Student: An arginine stands out among the strands that form this site on CcmA, a bacterial cell shape determination protein. What does such a surface want from an antibody Fv?

Target: MDRDDKIDSIIGKSTVINGDIKVDGATKIDGTVEGNITAKDSLIVGRDAVVKGTIVCKSAIIGGQVQGNVTAHEIVELQSGARVAGDIVCKGIIIKDGVFFEGNCRMSQKTKEKQEK

Starting binder: VH: EVQLVESGGGLVQPGGSLRLSCAASGFTFSSYAMNWVRQAPGKGLEWVGQIFNKAFSYTTHYAESVKGRFTISRDDSKNSLYLQMNSLKTEDTAVYYCARTAKRDSGLDYWGQGTTVTVSS VL: DIVMTQTPLSLSVTPGQPASISCKSSQSYFEDTLSLFLNWVLQKPGQSPQRLIYEASNRASGVPDRFSGSGSGTDFTLKISRVEAEDVGVYYCMQSLLNPTFGQGTKLEIK

The predicted pose of the binder on its target:
């Protein structure tokens, strides 16, 4: 077990949130969120979870459904059975067998494009 | 050439309703998320809401100021975007623009000419 | 919501001189994340808005190279190296990372 595997927050399977969520620590979503999620660390979208909105995070592991965009500073992993309908921006993507992904994936490797004076 | 043409603006009393339309041409409308943006007289731009395309299950998002009162819909077979406005307030008075979400950067890359909504007694 | 704050709100420039507009976001999303979704929009008098810059520094099609954008983190800048009469209008910064939000606008005038 790695230090990065520790989960600070869990939104349970029976929870429905209609609104935006901001979290600082590693978070697992097992319920339904209709709104935007901003996380400063890793986000896990559990197998039964549904997110309708934009996810902004450090890294994401998606096992459930996302209807919206995912912007991760690092890695996005789509686990078997995941359904993502939206665009993904990340530094790297891992797609397991049995994933449904409809959208574009763009690598965020434009940090050297800064304009200089 | 990408064109977006809004219509349906007019004068309406507070508490009334109005439906705006946006006719799209020059691109594959069904592949793009679409937005409504408004501008009150003498004021800046304010995003109103967005509707995603079919691949995103037509998910909608709204600015807090209009949530519960406005509904965005689309008809991909008619290349048309709609804004149903209910329970109108005087602060809803504005020019309403439709705008297309760019696929790569999620910005608003093309805008219509706007249609004017005036909410007044 | 991410609040975008522009300075100055009004700018009067002699033709041929440079102009600079600042845009600051209320929230930080890693150093380079917001820049991927930072736009500049121009609304000329009597016209609808048009996109000038996307991804903080990329000019939209047809935008002259005297317009340049830069920035990262929470701080972004639009520069016009040599203002021309056709540049008159209101400039908005805008973020599209989350629900889009606009700065207050900067009115550019010639004088």
């Amino acid at each position: 077990m790695d230090r990065d595997d520790k989960i600070d927050s869990i939104i349970g399977k029976s929870t429905v949130i209609n609104g935006d969520i901001k979290v600082d620590g590693a978070t697992k979503i097992d319920g339904t969120v209709e709104g935007n999620i901003t996380a400063k660390d890793s986000l896990i979208v559990g197998r039964d979870a549904v997110v309708k909105g934009t996810i902004v995070c450090k890294s994401a592991i998606i096992g459930g459904q996302v209807q919206g965009n995912v912007t991760a500073h690092e890695i996005v992993e789509l686990q078997s059975g995941a359904r993502v309908a939206g665009d993904i921006v990340c530094k790297g993507i891992i797609i397991k067998d049995g994933v449904f992904f409809e959208g574009n994936c763009r690598m965020s490797q434009k940090t050297k494009e800064k304009q200089e004076k | 050439e990408v064109q977006l043409v809004e219509s349906g603006g007019g004068l309406v009393q507070p508490g009334g309703s109005l439906r705006l339309s946006c006719a799209a041409s020059g691109f594959t409308f069904s592949s793009y998320a679409m937005n409504w943006v408004r501008q009150a007289p003498g004021k800046g731009l304010e995003w109103v809401g967005q509707i995603f395309n079919k691949a995103f299950s037509y998910t909608t998002h709204y600015a807090e100021s209009v949530k519960g009162r406005f509904t965005i819909s689309r008809d991909d077979s008619k290349n048309s975007l709609y804004l149903q406005m209910n329970s109108l307030k005087t602060e809803d008075t504005a020019v309403y623009y439709c705008a297309r979400t760019a696929k790569r950067d999620s910005g608003l890359d093309y805008w219509g000419q706007g249609t004017t909504v005036t909410v007044s007694s | 919501d991410i609040v975008m704050t522009q300075t100055p709100l009004s700018l009067s420039v002699t033709p041929g001189q440079p102009a600079s507009i600042s845009c600051k976001s209320s929230q930080s999303y890693f150093e380079d994340t917001l820049s991927l979704f930072l736009n500049w929009v121009l609304q000329k008098p009597g016209q609808s808005p048009q996109r000038l810059i996307y991804e903080a520094s990329n000019r939209a099609s047809g935008v002259p190279d005297r317009f340049s954008g830069s920035g990262s983190g929470t701080d972004f800048t639009l520069k016009i190296s040599r203002v021309e009469a056709e540049d008159v209008g209101v400039y908005y910064c805008m973020q599209s990372l989350l629900n889009p939000t606009f700065g207050q606008g900067t009115k550019l005038e010639i004088k």

Tutor: We can compare mutants with the parent sequence, meaning the best design so far. All structures and outcomes here are computational predictions, not measurements. Binder residues carry H: or L: for the heavy or light chain, target residues have no prefix, and numbering is sequential along each chain.

Student: How does the mutant with H:S57->G, L:L97->R and L:L98->V fare?

Tutor: It is predicted to fare far worse. In the parent sequence, L:L97 rests against V56 and T71, L:L98 meets N36, T38 and T54, and H:S57 grazes Q67. The mutant has no reliable placement. A charge beside valine may be costly, but no single change can be blamed.

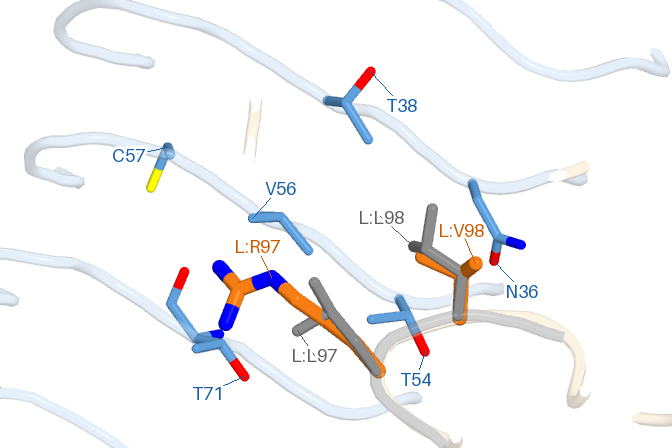
L:L97->R and L:L98->V overlaid on the parent pose near T38, V56 and T71, with old side chains gray, new ones orange and target residues blue. Here and below, any dashes link polar atoms that lie close in one sampled model; the text counts only contacts that most of the models share.

Student: Does the antibody bind better with L:L36->K?

Tutor: No, predicted binding is far worse. The leucine only brushes V89, R106 and S108, yet with lysine no convincing complex emerges. Repulsion from the target's arginine, R106, is one possible cause.

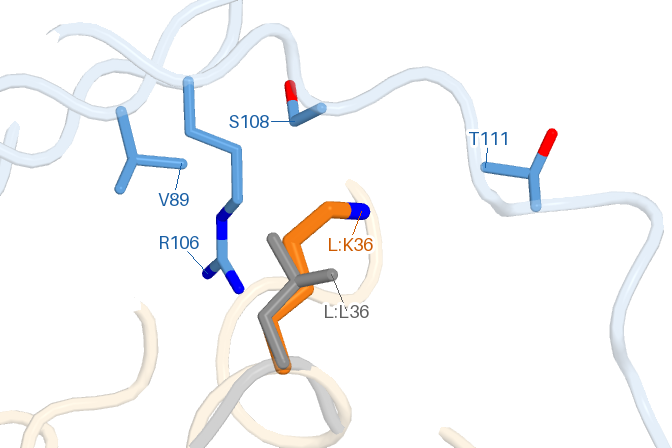
L:L36->K overlaid on the parent pose near V89, R106 and S108.

Student: Does the mutant with H:F56->L, H:S57->L and H:T59->W bind less well?

Tutor: Yes, far less well in the prediction. H:F56 originally covers G68, A85 and G86, while H:S57 and H:T59 skim Q67, the latter also K52. The mutant's position is uncertain, so I cannot separate losing the ring from adding bulk beside it.

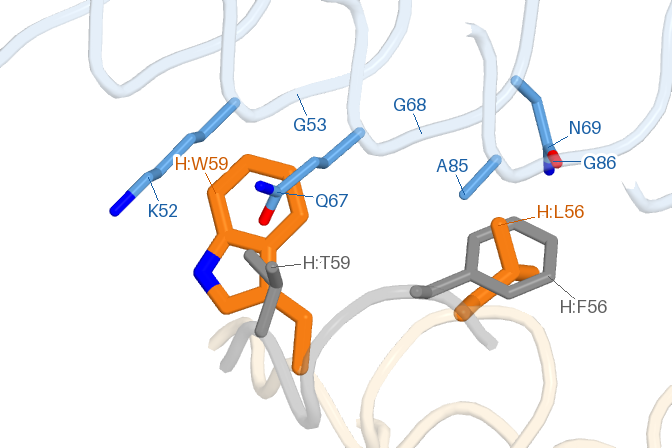
H:F56->L and H:T59->W near K52, Q67, G68 and A85.

Student: How does H:F56->Q fare alone?

Tutor: It is predicted to fare far worse. The ring's contacts with G68, A85 and G86 give way to no dependable arrangement. Such small residues leave backbone exposed, and this parent sequence may rely on a flat ring lying over it.

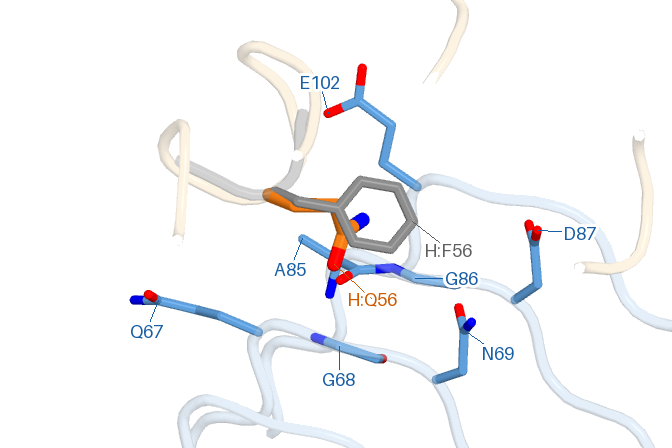
H:F56->Q overlaid on the parent pose near G68, A85 and G86.

Student: Is binding better with H:F56->Q, H:R104->Y and L:E55->W together?

Tutor: Yes, modelled binding is better, and all three enter the parent sequence. H:Q56 stays against A85 and G86 and hydrogen-bonds to N69, while H:F52 takes over G68. Where H:R104 hardly reached R106, tyrosine makes a backbone hydrogen bond to it and leans on N104. L:W55 packs against R106 in place of a salt bridge. Since glutamine alone does badly, its effect seems to depend on its companions.

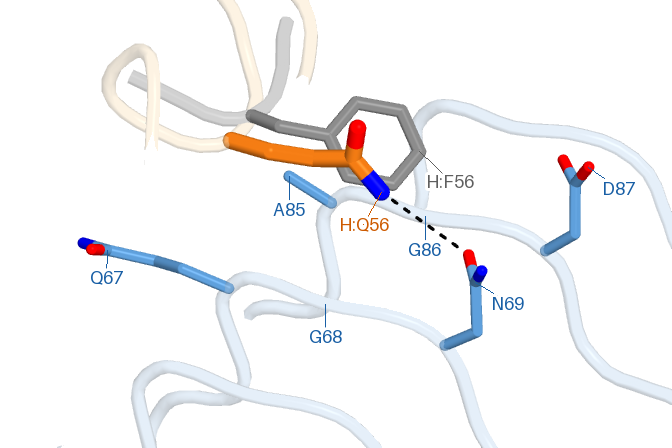
H:F56->Q beside N69, A85 and G86.

Student: Does the L:L36->Y mutant bind less well than this parent sequence?

Tutor: Yes, it is expected to bind far less well. The leucine now touches S108 and makes a backbone hydrogen bond to R106, whereas the tyrosine mutant cannot be placed with confidence. With lysine also unfavorable, the spot may need a modest nonpolar side chain.

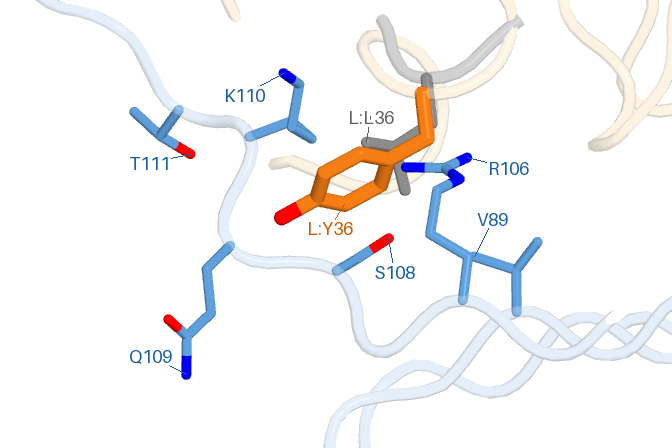
L:L36->Y near V89, R106 and S108.

Student: How does L:F30->Y compare?

Tutor: It fares worse in the model. Phenylalanine nestles among K40, C57, K58 and H73; tyrosine instead touches V56 and hydrogen-bonds to the backbone of A39. Satisfying the hydroxyl may draw the ring out of a better seat.

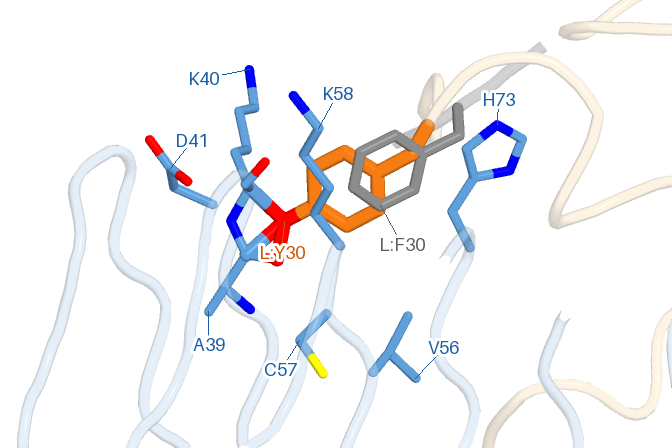
L:F30->Y among A39, K40, V56, K58 and H73.

Student: Does L:F37->S improve binding?

Tutor: No, predicted binding is far worse. The ring spans T71 and V89, and serine leaves no trustworthy pose. It is probably too small and polar to cover their methyl groups.

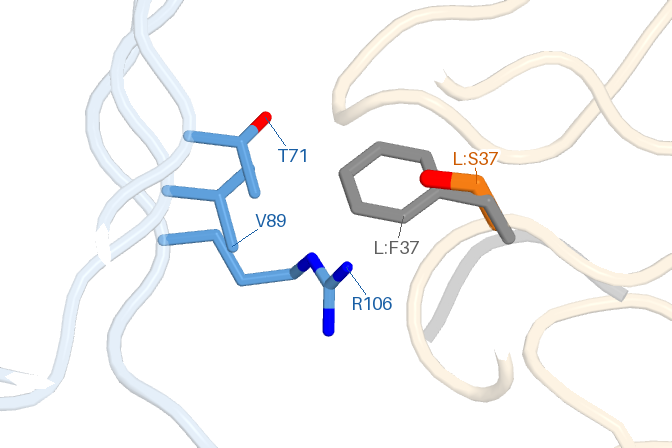
L:F37->S beside T71 and V89.

Student: Does the H:S106->R mutant bind less well?

Tutor: No, it is predicted to bind better, and the change is kept. Serine has no lasting contact, but arginine lies along N69 and hydrogen-bonds to T71 and the backbones of V70 and D87. Its length apparently brings hydrogen-bond donors to oxygens that serine cannot reach.

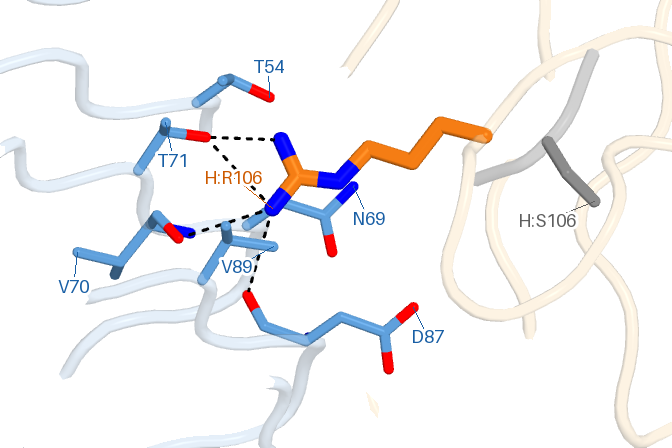
H:S106->R near N69, V70, T71 and D87.

Student: How does L:Y29->P fare?

Tutor: Worse, by the prediction. Tyrosine lies against T38 and V56; proline keeps T38 but exchanges V56 for K40. L:F30 gains A39, while L:L98 loses T38. Proline's small, rigid ring may cover less of this patch and reshape the loop.

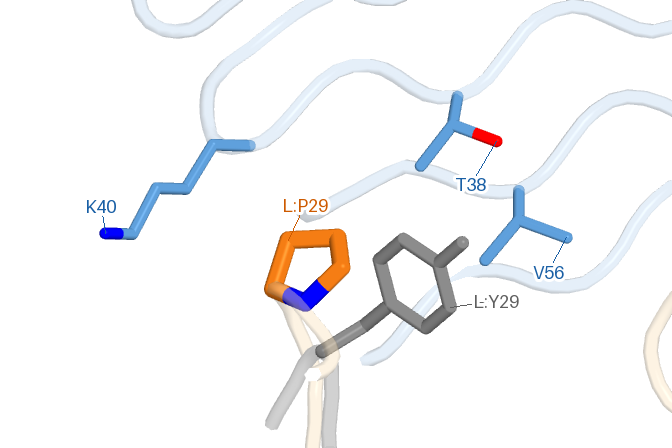
L:Y29->P near T38, K40 and V56.

Student: Is binding better with the reversal L:W55->E?

Tutor: No, computed binding is far worse. Tryptophan's packing against R106 and K110 gives way to a salt bridge with R106. H:Y104 and H:D105 gain contacts, but H:R106 loses N69, V70 and T71. A broad ring suits positively charged side chains, and here it may also help keep the heavy chain loop seated.

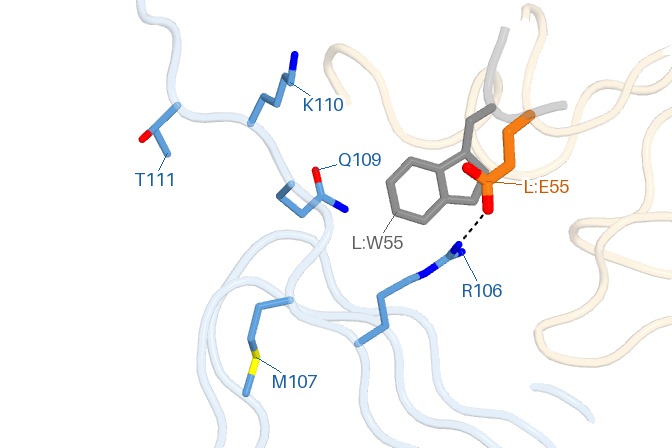
L:W55->E beside the target's R106 and K110.

Student: Does the mutant with L:Y29->R, L:F30->L and L:Y54->F bind less well?

Tutor: Yes, far less well as modelled, with no credible bound arrangement. It gives up the L:Y29 ring on T38 and V56 and the L:F30 ring by K58 and H73, while the framework residue L:Y54 has no consistent contact to lose. The missing rings are plausible causes, but neither is isolated here.

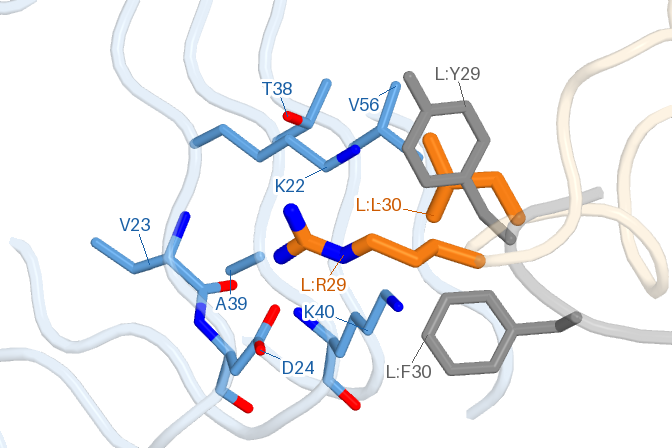
L:Y29->R and L:F30->L overlaid on the parent pose near T38, K40 and V56.

Student: How does H:Y104->L compare?

Tutor: It is predicted to fare better, and joins the parent sequence. Tyrosine packs against N104; leucine fits against D87, N104, C105 and R106, and the backbone hydrogen bond moves from R106 to D87. H:Q56 gains Q67 but loses G86, H:A55 leaves E102, and H:R106 loses its bond to D87. A snugger fit of the branched side chain may outweigh those losses.

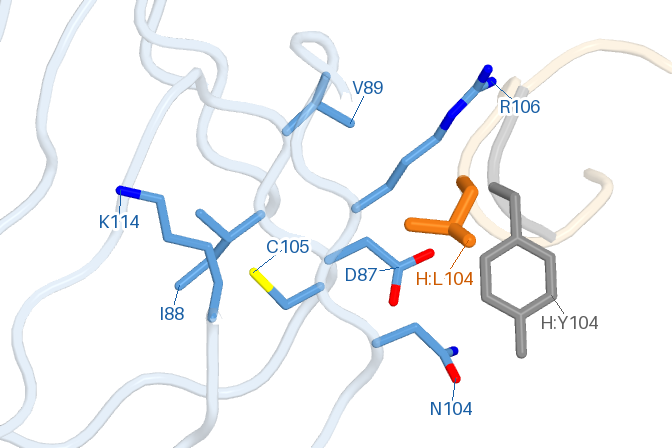
H:Y104->L among the target's D87, N104, C105 and R106.

Student: Does the antibody bind better with H:R106->Q?

Tutor: No, it is expected to bind far worse. Arginine engages N69, V70 and T71, whereas glutamine finds no stable partner, and H:L104 slips off C105. As with serine, polarity without arginine's reach and charge seems insufficient.

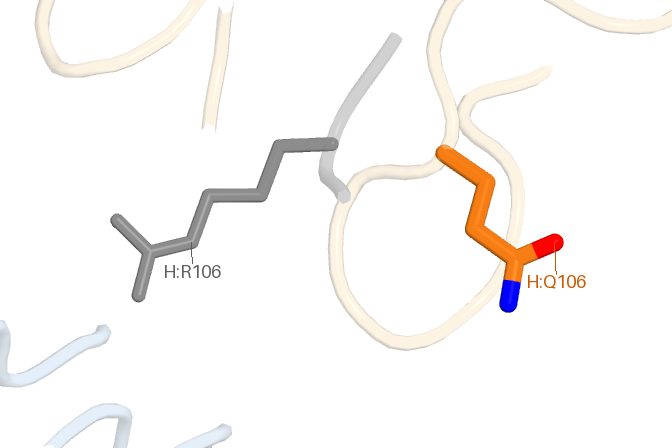
H:R106->Q with the parent overlaid on the mutant's pose and no target residue near enough to draw.

Student: Does the H:S57->G mutant bind less well?

Tutor: Yes, less well in the prediction. Serine now hydrogen-bonds to Q67; glycine makes no steady contact, and L:L98 also loses T38. The missing hydroxyl, and perhaps a looser loop, could explain it.

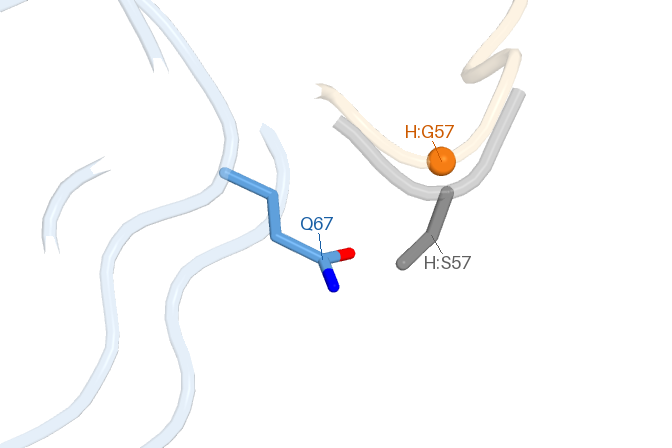
H:S57->G beside Q67.

Student: How does the reversal H:Q56->F fare?

Tutor: Far worse, as computed. Glutamine touches Q67, G68 and A85 and hydrogen-bonds to the A85 backbone. Phenylalanine returns to G68, A85 and G86, but H:F52 loses G68, H:T59 loses K52 and H:L104 loses C105. The starting design prefers phenylalanine, so the choice here appears to depend on the surrounding interface.

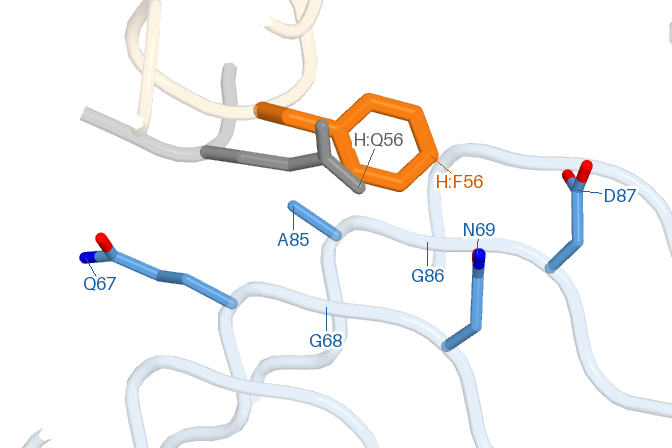
H:Q56->F near Q67, G68, A85 and G86.

Student: Which design is best overall?

Tutor: The one carrying H:Q56, H:L104, H:R106 and L:W55. It is predicted to bind far better than the start, with a confidently modelled interface.

Its sequence: VH: EVQLVESGGGLVQPGGSLRLSCAASGFTFSSYAMNWVRQAPGKGLEWVGQIFNKAQSYTTHYAESVKGRFTISRDDSKNSLYLQMNSLKTEDTAVYYCARTAKLDRGLDYWGQGTTVTVSS VL: DIVMTQTPLSLSVTPGQPASISCKSSQSYFEDTLSLFLNWVLQKPGQSPQRLIYWASNRASGVPDRFSGSGSGTDFTLKISRVEAEDVGVYYCMQSLLNPTFGQGTKLEIK

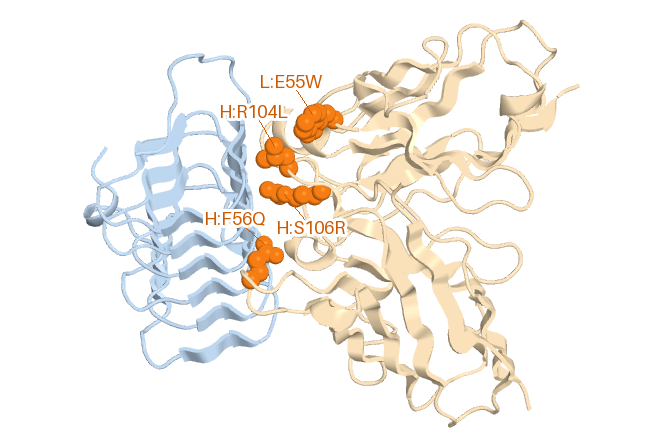
The whole final complex, with the target pale blue, the binder pale orange and side chains that differ from the start as orange spheres.

Student: So what does this target want?

Tutor: From the heavy chain, the predictions favor long, hydrogen-bonding H:R106 reaching V70 and T71, branched H:L104 against D87 and C105, and the H:S57 hydroxyl at Q67. They favor H:Q56 by A85 only alongside the other retained changes.

From the light chain, they favor aromatic rings: L:W55 on the target's R106, L:F37 over T71 and V89, L:Y29 on T38 and V56, and L:F30 by K58 and H73. Leucine is preferred at L:36, and L:L97 and L:L98 supply nonpolar packing around V56, though neither is varied alone.

The predictions argue against shortening H:R106, stripping away those rings, adding a hydroxyl to L:F30, putting lysine or tyrosine at L:36, or trading the packing of L:W55 for a salt bridge.